# Designing a minibinder against a YhcH/YjgK/YiaL family protein

How can a small helical protein grip a polar, largely acidic surface? The site on this YhcH/YjgK/YiaL family protein from Youngiibacter is made of strands and loops, with aromatic and aliphatic side chains scattered among carboxylates and amides. A binder must cover the greasy patches while compensating polar groups for the water they lose.

Target sequence: MIYDRLENIGNYPFEHPNLKKAVKYLIEEDILNHKEERFVIEEGELFVNLIENMQGRPEEKKYECHHDFVDIHITLEGLDYIRSTDESNLVVTTPYDREGDYLLGDCPGDEYAEAYIPRGCFALYLPKDAHMVNGTPKEPGRVRKFVMKVKVK

Starting binder, 64 residues: MTEAKMRAEIRKVARMVYEQMKAEGKGGEKHKEEMFKRVVKELARRYIFNPEYVPYIREVVASL

Predicted complex (target, then binder):
């Protein structure tokens, strides 16, 4: 997974055409101040949704993994606590669902990275980057973020 | 997107898929698993798919 400031996203030399389009869009648009809740750049291939969640306890959350899409999470409000690990470290609890492009699992032990993603930063999850979101070890709060889906397979 | 908005979108997508399947001659009970799969696919291609809604999606599909 990649965690960085949104202003640095152009420094990543992605080769996939849809990732190039996603980076171009994020450079050219003032997404942090955008008022729309949904943007379709290419139907079914490249789109963004506004997500608002109340955080819970990390122990209550599953890791998700996608195979066909890259996720780009851009924090707008709050402090998004995340954990990420390789799919191979999961104990899968819901097998891969091709229609939904997801699987669910648990990461036993401590073989994960963690981060607090503030406003103006992004977390990018490649295929096989399992991620747990909407939890926090701190006082639970509300998180607003844009989630960009980028089809790469 | 709030839970209420997501539930409303699920109902819209399920109705759309149902009408398409009915036009294909697949409106009957034996096609409910295919309908469910098409609804999940449409939601995942349009929105951030949240697996916690799977029971609700199945409920909506079963009601059509």
């Amino acid at each position: 997974m990649i965690y960085d400031r949104l202003e640095n996203i152009g420094n990543y030399p992605f080769e996939h055409p849809n990732l190039k389009k996603a980076v171009k869009y994020l450079i050219e648009e003032d997404i942090l101040n955008h008022k729309e809740e949904r943007f379709v750049i290419e139907e079914g291939e490249l789109f963004v949704n506004l997500i608002e969640n109340m955080q819970g306890r990390p122990e209550e959350k599953k890791y998700e993994c996608h195979h066909d899409f890259v996720d780009i999470h851009i924090t707008l409000e709050g402090l998004d606590y995340i954990r990420s690990t390789d799919e191979s470290n999961l104990v899968v609890t819901t097998p891969y669902d091709r229609e939904g492009d997801y699987l669910l699992g648990d990461c036993p032990g401590d073989e994960y990275a963690e981060a607090y993603i503030p406003r103006g930063c992004f977390a990018l999850y490649l295929p096989k980057d399992a991620h747990m979101v909407n939890g926090t070890p701190k006082e639970p709060g509300r998180v607003r973020k844009f989630v960009m889906k980028v089809k790469v397979k | 997107m709030t839970e209420a908005k997501m539930r409303a979108e699920i109902r819209k997508v399920a109705r759309m898929v149902y009408e398409q399947m009915k036009a294909e001659g697949k409106g009957g009970e034996k096609h409910k698993e295919e309908m469910f799969k098409r609804v999940v696919k449409e939601l995942a291609r349009r929105y951030i798919f949240n697996p916690e809604y799977v029971p609700y999606i199945r409920e909506v599909v079963a009601s059509l």

The structures here are predicted, and every outcome is computed from them rather than measured. Each variant is compared with the parent sequence, meaning the best design so far.

## A binder loop and the start of helix 3

Q: E29P alters a loop in the starting binder, whose placement on the target is too uncertain to assign contacts. Is this variant predicted to improve on the parent sequence?

A: No, the two are roughly equal, and the edit is dropped. P29 makes no consistent contact with the target, so stiffening this loop seems to offer little.

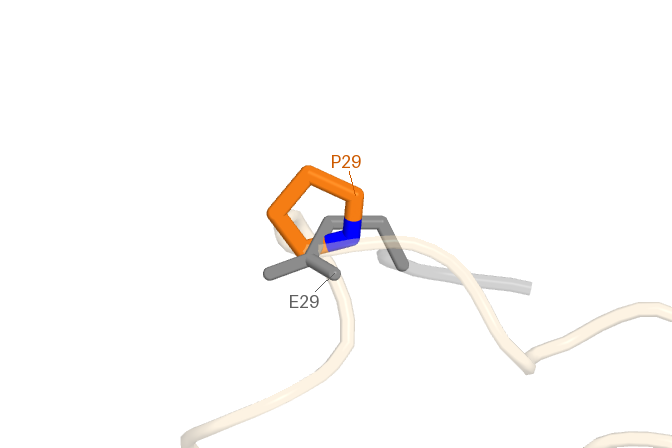
The binder at E29P, with no target residue near enough to draw; close-ups show the old side chain in gray, the new one in orange and target residues in blue. The close-ups each come from a single predicted structure, whose polar contacts are dashed; the discussion ignores those that don't recur across predictions.

Q: P51G removes a proline from helix 3, still with no reliable contacts to go by. Does the variant outperform the parent sequence in predicted binding?

A: Yes, and it is carried forward. The binder now has a defined position, with the G51 backbone hydrogen bonding to target E64. Glycine has the backbone NH that proline lacks, and this, or its flexibility, may help this sequence settle on the site.

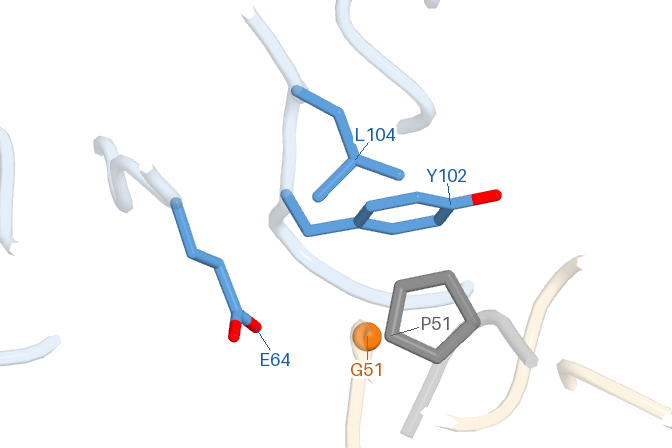
P51G near target E64, Y102 and L104.

## Helix 3 and the loop before it

Q: V54A shrinks a helix 3 side chain that rests on target Y102. Does it compromise predicted binding?

A: No, it about matches the parent sequence, which stays. A54 still reaches Y102, suggesting that a methyl group is enough here.

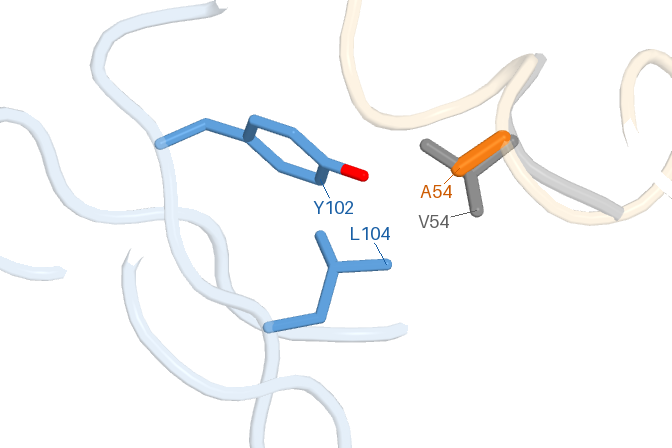
V54A beside target Y102 and L104.

Q: I48A trims a loop residue that lies against target R38. Is this a predicted gain in affinity?

A: No, predicted affinity falls sharply, and the binder can no longer be placed with confidence. Arginine's long carbon stem offers a surface for hydrophobic packing, which alanine is probably too short to cover.

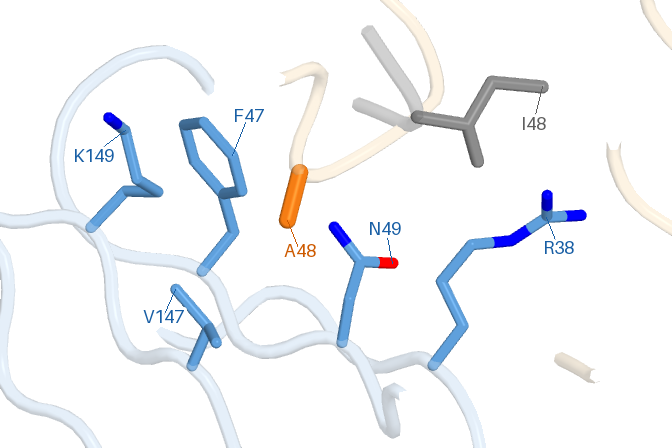
I48A laid onto the earlier pose, near target R38, F47 and N49.

Q: In helix 3, E52Y replaces a glutamate that hydrogen bonds to target N134. Should we expect it to bind worse than the parent sequence?

A: Yes, far worse, and no dependable binding position emerges. Tyrosine can form hydrogen bonds, but its bulky, neutral ring is probably a poor substitute for a flexible carboxylate.

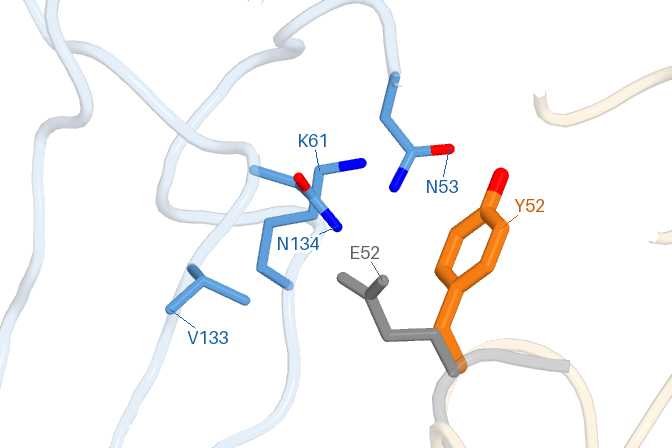
E52Y near target N53, K61, V133 and N134.

Q: E52N puts a small amide in place of that same partner of target N134. Is it predicted to be an improvement?

A: No, it is a large step backward, again with an uncertain pose. Bulk alone therefore cannot explain both results. Glutamate's charge, its reach or both seem to matter.

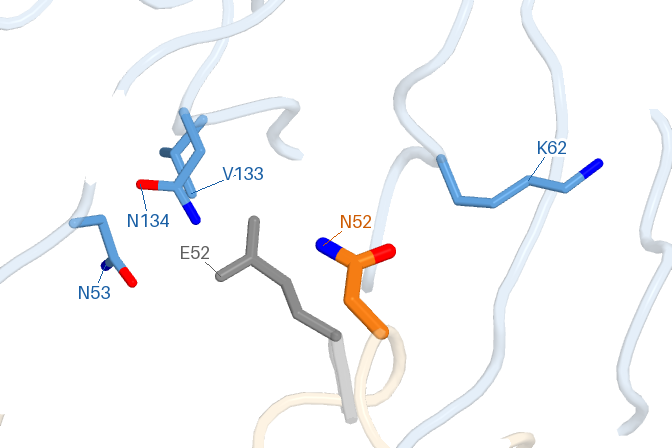
E52N near target N53, K62, V133 and N134.

Q: V40I/E52F enlarges a helix 2 valine that touches target E99 and swaps the partner of target N134 for phenylalanine. Does the pair outperform the parent sequence in predicted binding?

A: No, it underperforms and lacks a reliable pose. Losing the carboxylate fits the other results at position 52, but the two edits' effects cannot be separated.

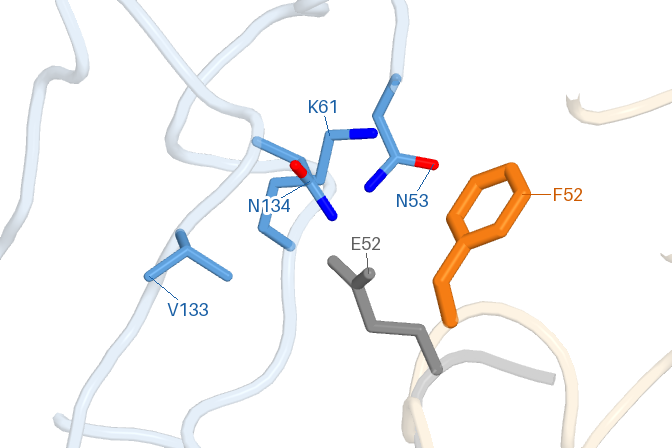
The E52F edit near target N53, K61, V133 and N134.

## Around the edges of the site

Q: M1Q changes the binder's first residue, whose backbone hydrogen bonds to the backbone of target strand residues L50 and E52. Does it compromise predicted binding?

A: Yes, and the placement becomes uncertain. Glutamine could make the same backbone bonds, so those contacts do not explain the loss. Methionine's nonpolar side chain may help seat the terminus.

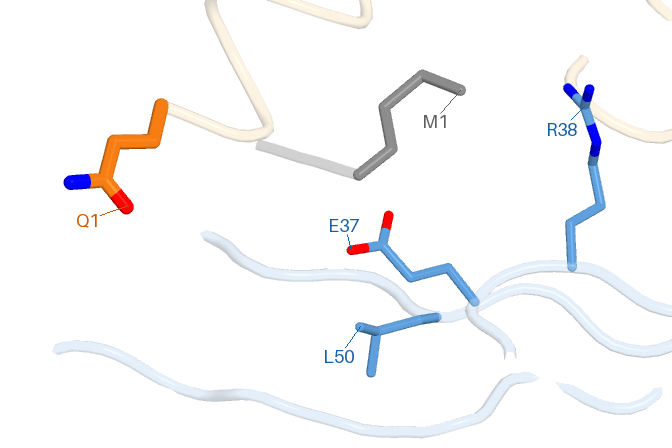
M1Q laid onto the earlier pose, near target E37, R38 and L50.

Q: V54I adds one carbon to the helix 3 valine resting on target Y102. Is this a predicted gain in affinity?

A: No, predicted affinity drops steeply, with no trustworthy pose. Since alanine is tolerated, the likely reason is limited room: this spot accepts a smaller side chain more readily than a larger one.

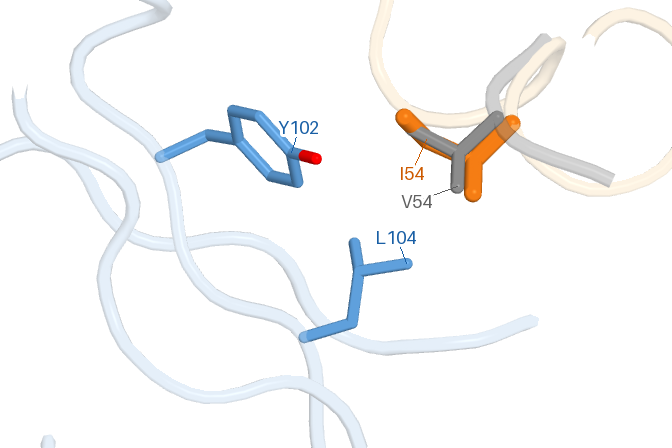
V54I beside target Y102 and L104.

Q: K41T shortens a helix 2 lysine that lies against target E99. Should we expect worse binding than with the parent sequence?

A: Yes, much worse, and the pose is no longer well defined. Threonine lacks lysine's reach and its positive charge near this acidic loop, and it is less favorable in a helix. Any of these could contribute.

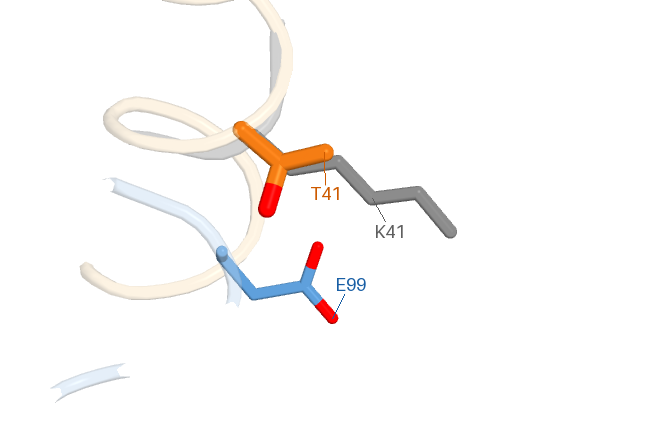
K41T laid onto the earlier pose, beside target E99.

## The loop between helices 2 and 3

Q: Y47R replaces a loop tyrosine that packs against target V40, E43, G44 and F47. The tyrosine also hydrogen bonds to E43 and the G44 backbone, and through its own backbone to target N49. Is the variant predicted to be an improvement?

A: Yes, and it becomes the parent sequence. R47 keeps the G44 and F47 packing and the backbone bond to N49, though tyrosine's other contacts go. Elsewhere, binder K5 gains a salt bridge to target E37. Added positive charge plausibly suits this acidic region, and the benefit may partly come from a shift in how the binder sits.

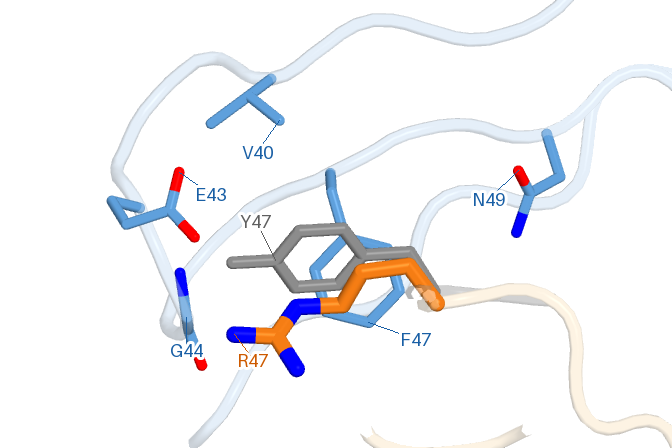
Y47R among target V40, E43, G44, F47 and N49.

Q: F49Q makes a loop residue polar where its ring lies on target G100 and Y102. Does it outperform the parent sequence in predicted binding?

A: No, it underperforms badly and cannot be docked with confidence. Glycine leaves its backbone open to a flat ring, and tyrosine offers an aromatic neighbor. Glutamine probably cannot replace that packing.

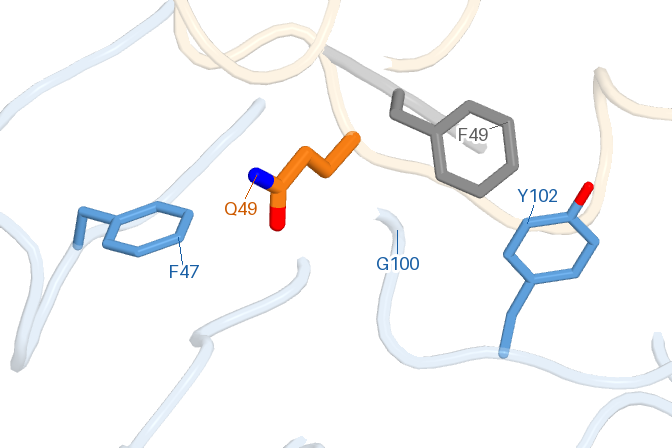
F49Q near target F47, G100 and Y102.

Q: A44L/R47Q enlarges a helix 2 alanine that grazes target E99 and G100. It also neutralizes the arginine that packs on target G44 and F47 and bonds through its backbone to N49. Does the pair compromise predicted binding?

A: Yes, severely, leaving no reliable pose. Crowding at position 44 and lost charge at 47 are both plausible causes, but neither edit is tested alone.

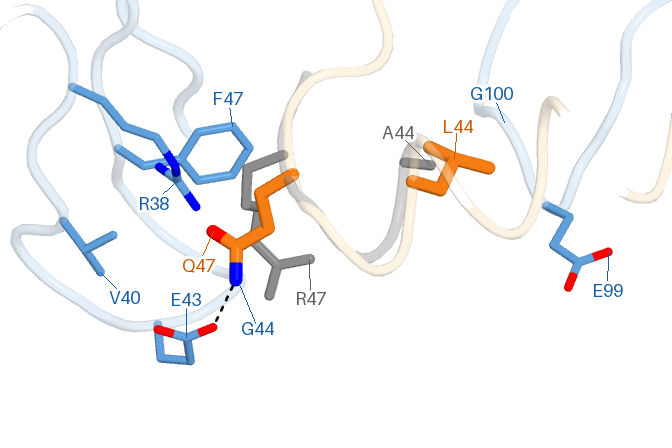
A44L/R47Q near target R38, E43, G44, F47, E99 and G100.

## Helices 2 and 3 across the target's strands

Q: F36K/N50D changes a helix 2 phenylalanine that just brushes target Y102, and a loop asparagine in slight contact with target I51 and E64. Is this a predicted gain in affinity?

A: Yes, predicted affinity improves, and both edits are carried forward. K36 hydrogen bonds to Y102, turning a marginal contact into a specific one. D50 sits near the like charge of E64, normally a penalty, although aspartate can stabilize the start of a helix. The gain belongs to the pair, as neither edit is isolated.

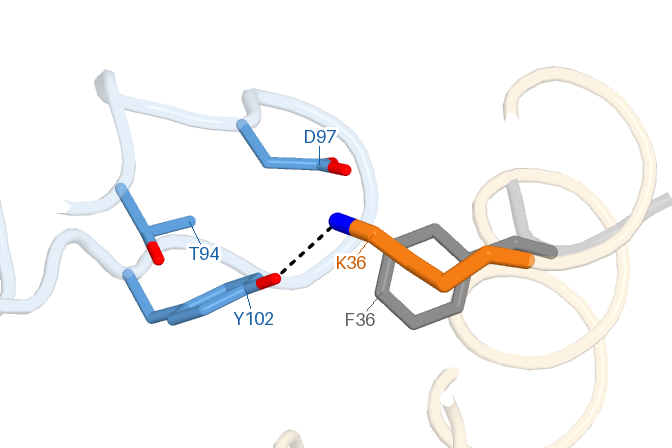
The F36K edit near target T94, D97 and Y102.

Q: Y53W replaces a helix 3 tyrosine that hydrogen bonds to target N53. Should we expect it to bind worse than the parent sequence?

A: Yes, worse. W53 makes only a glancing contact with N53, and the hydrogen bond is gone. Tyrosine's hydroxyl seems more useful here than a larger ring.

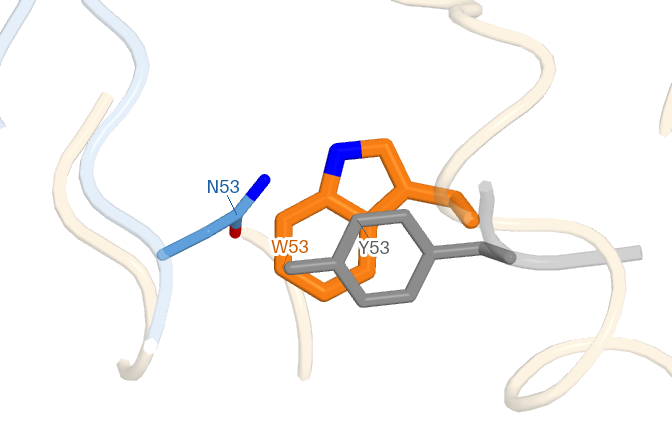
Y53W beside target N53.

Q: A44W puts a large ring on helix 2, where alanine lightly touches target E99 and G100. Is it predicted to be an improvement?

A: No, it is a step backward, despite new contacts. W44 packs on target F69 and G100, and binder V40 meets target E99. Binder R47 gains packing on target V40 and a salt bridge to E43, but loses its contact with target R38. The bulk may push the binder into a less favorable fit, consistent with the loss in the variant containing A44L.

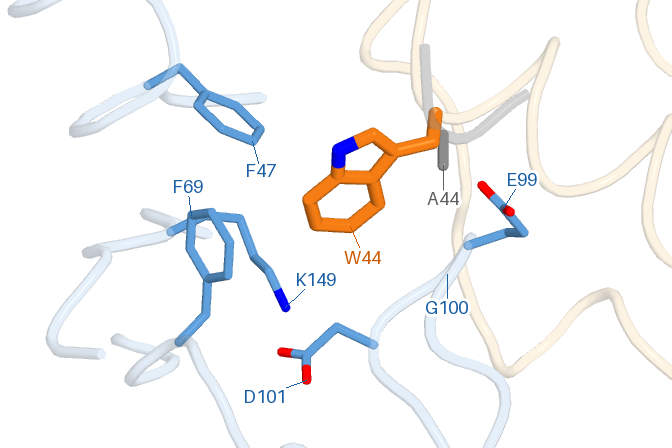
A44W near target F47, F69, E99 and G100.

Q: G51P restores proline in helix 3, where the glycine backbone hydrogen bonds to target E64. Does it outperform the parent sequence in predicted binding?

A: Yes, and it is kept. P51 gives up the hydrogen bond but packs against target E64 and Y102. Glycine is favored in the starting sequence, so the preference appears to depend on context. With R47, K36 and D50 present, proline's rigidity and packing may count for more.

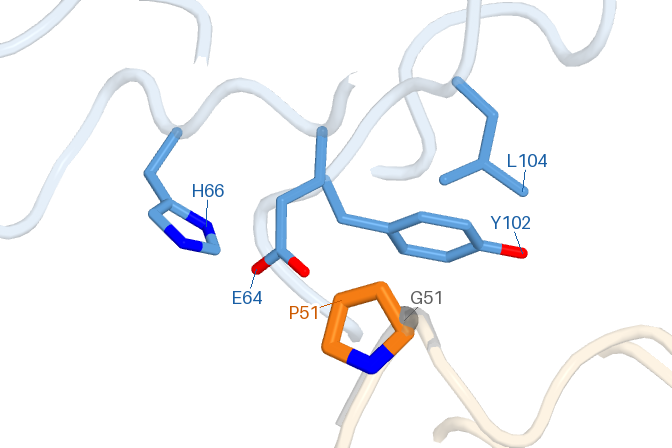
G51P near target E64, H66, Y102 and L104.

## What this target wants

The best design overall differs from the start by F36K/Y47R/N50D. It is predicted to bind far better, with a confidently modelled interface.

Final sequence: MTEAKMRAEIRKVARMVYEQMKAEGKGGEKHKEEMKKRVVKELARRRIFDPEYVPYIREVVASL

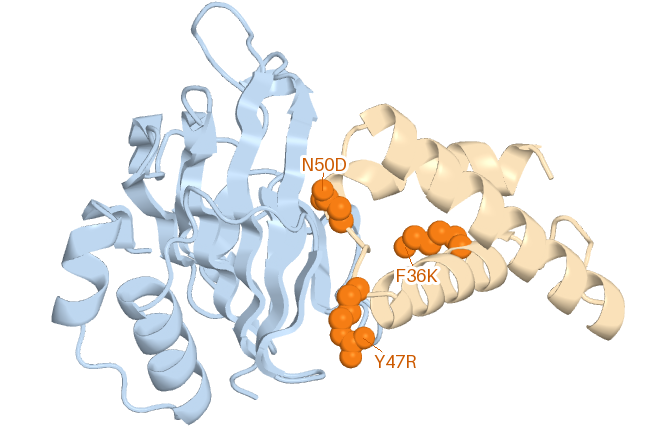
The final complex, with the target pale blue, the binder pale orange and side chains that differ from the start as orange spheres.

The predictions favor a snug nonpolar center in the binder's loop and helix 3. I48 covers target R38, aromatic F49 lies on target G100 and Y102, and a small side chain at 54 meets target Y102, with valine also reaching L104. Proline at 51 adds packing in the final context.

Around this center, they favor long charged side chains and well-placed hydrogen bonds. In the final model, binder R47 pairs with target E43, binder E52 with target K61, and binder K41 lies on target E99. Binder K36 and Y53 hydrogen bond to target Y102 and N53, respectively, though K36 is tested only alongside D50. Backbone bonds link binder M1 to target L50 and E52, binder R46 to target R38, and binder R47 to target N49.

The predictions disfavor extra bulk at binder positions 44 and 54, trimming I48, making position 1 or 49 polar, and giving up the charges at 41 and 52 or the hydroxyl at 53.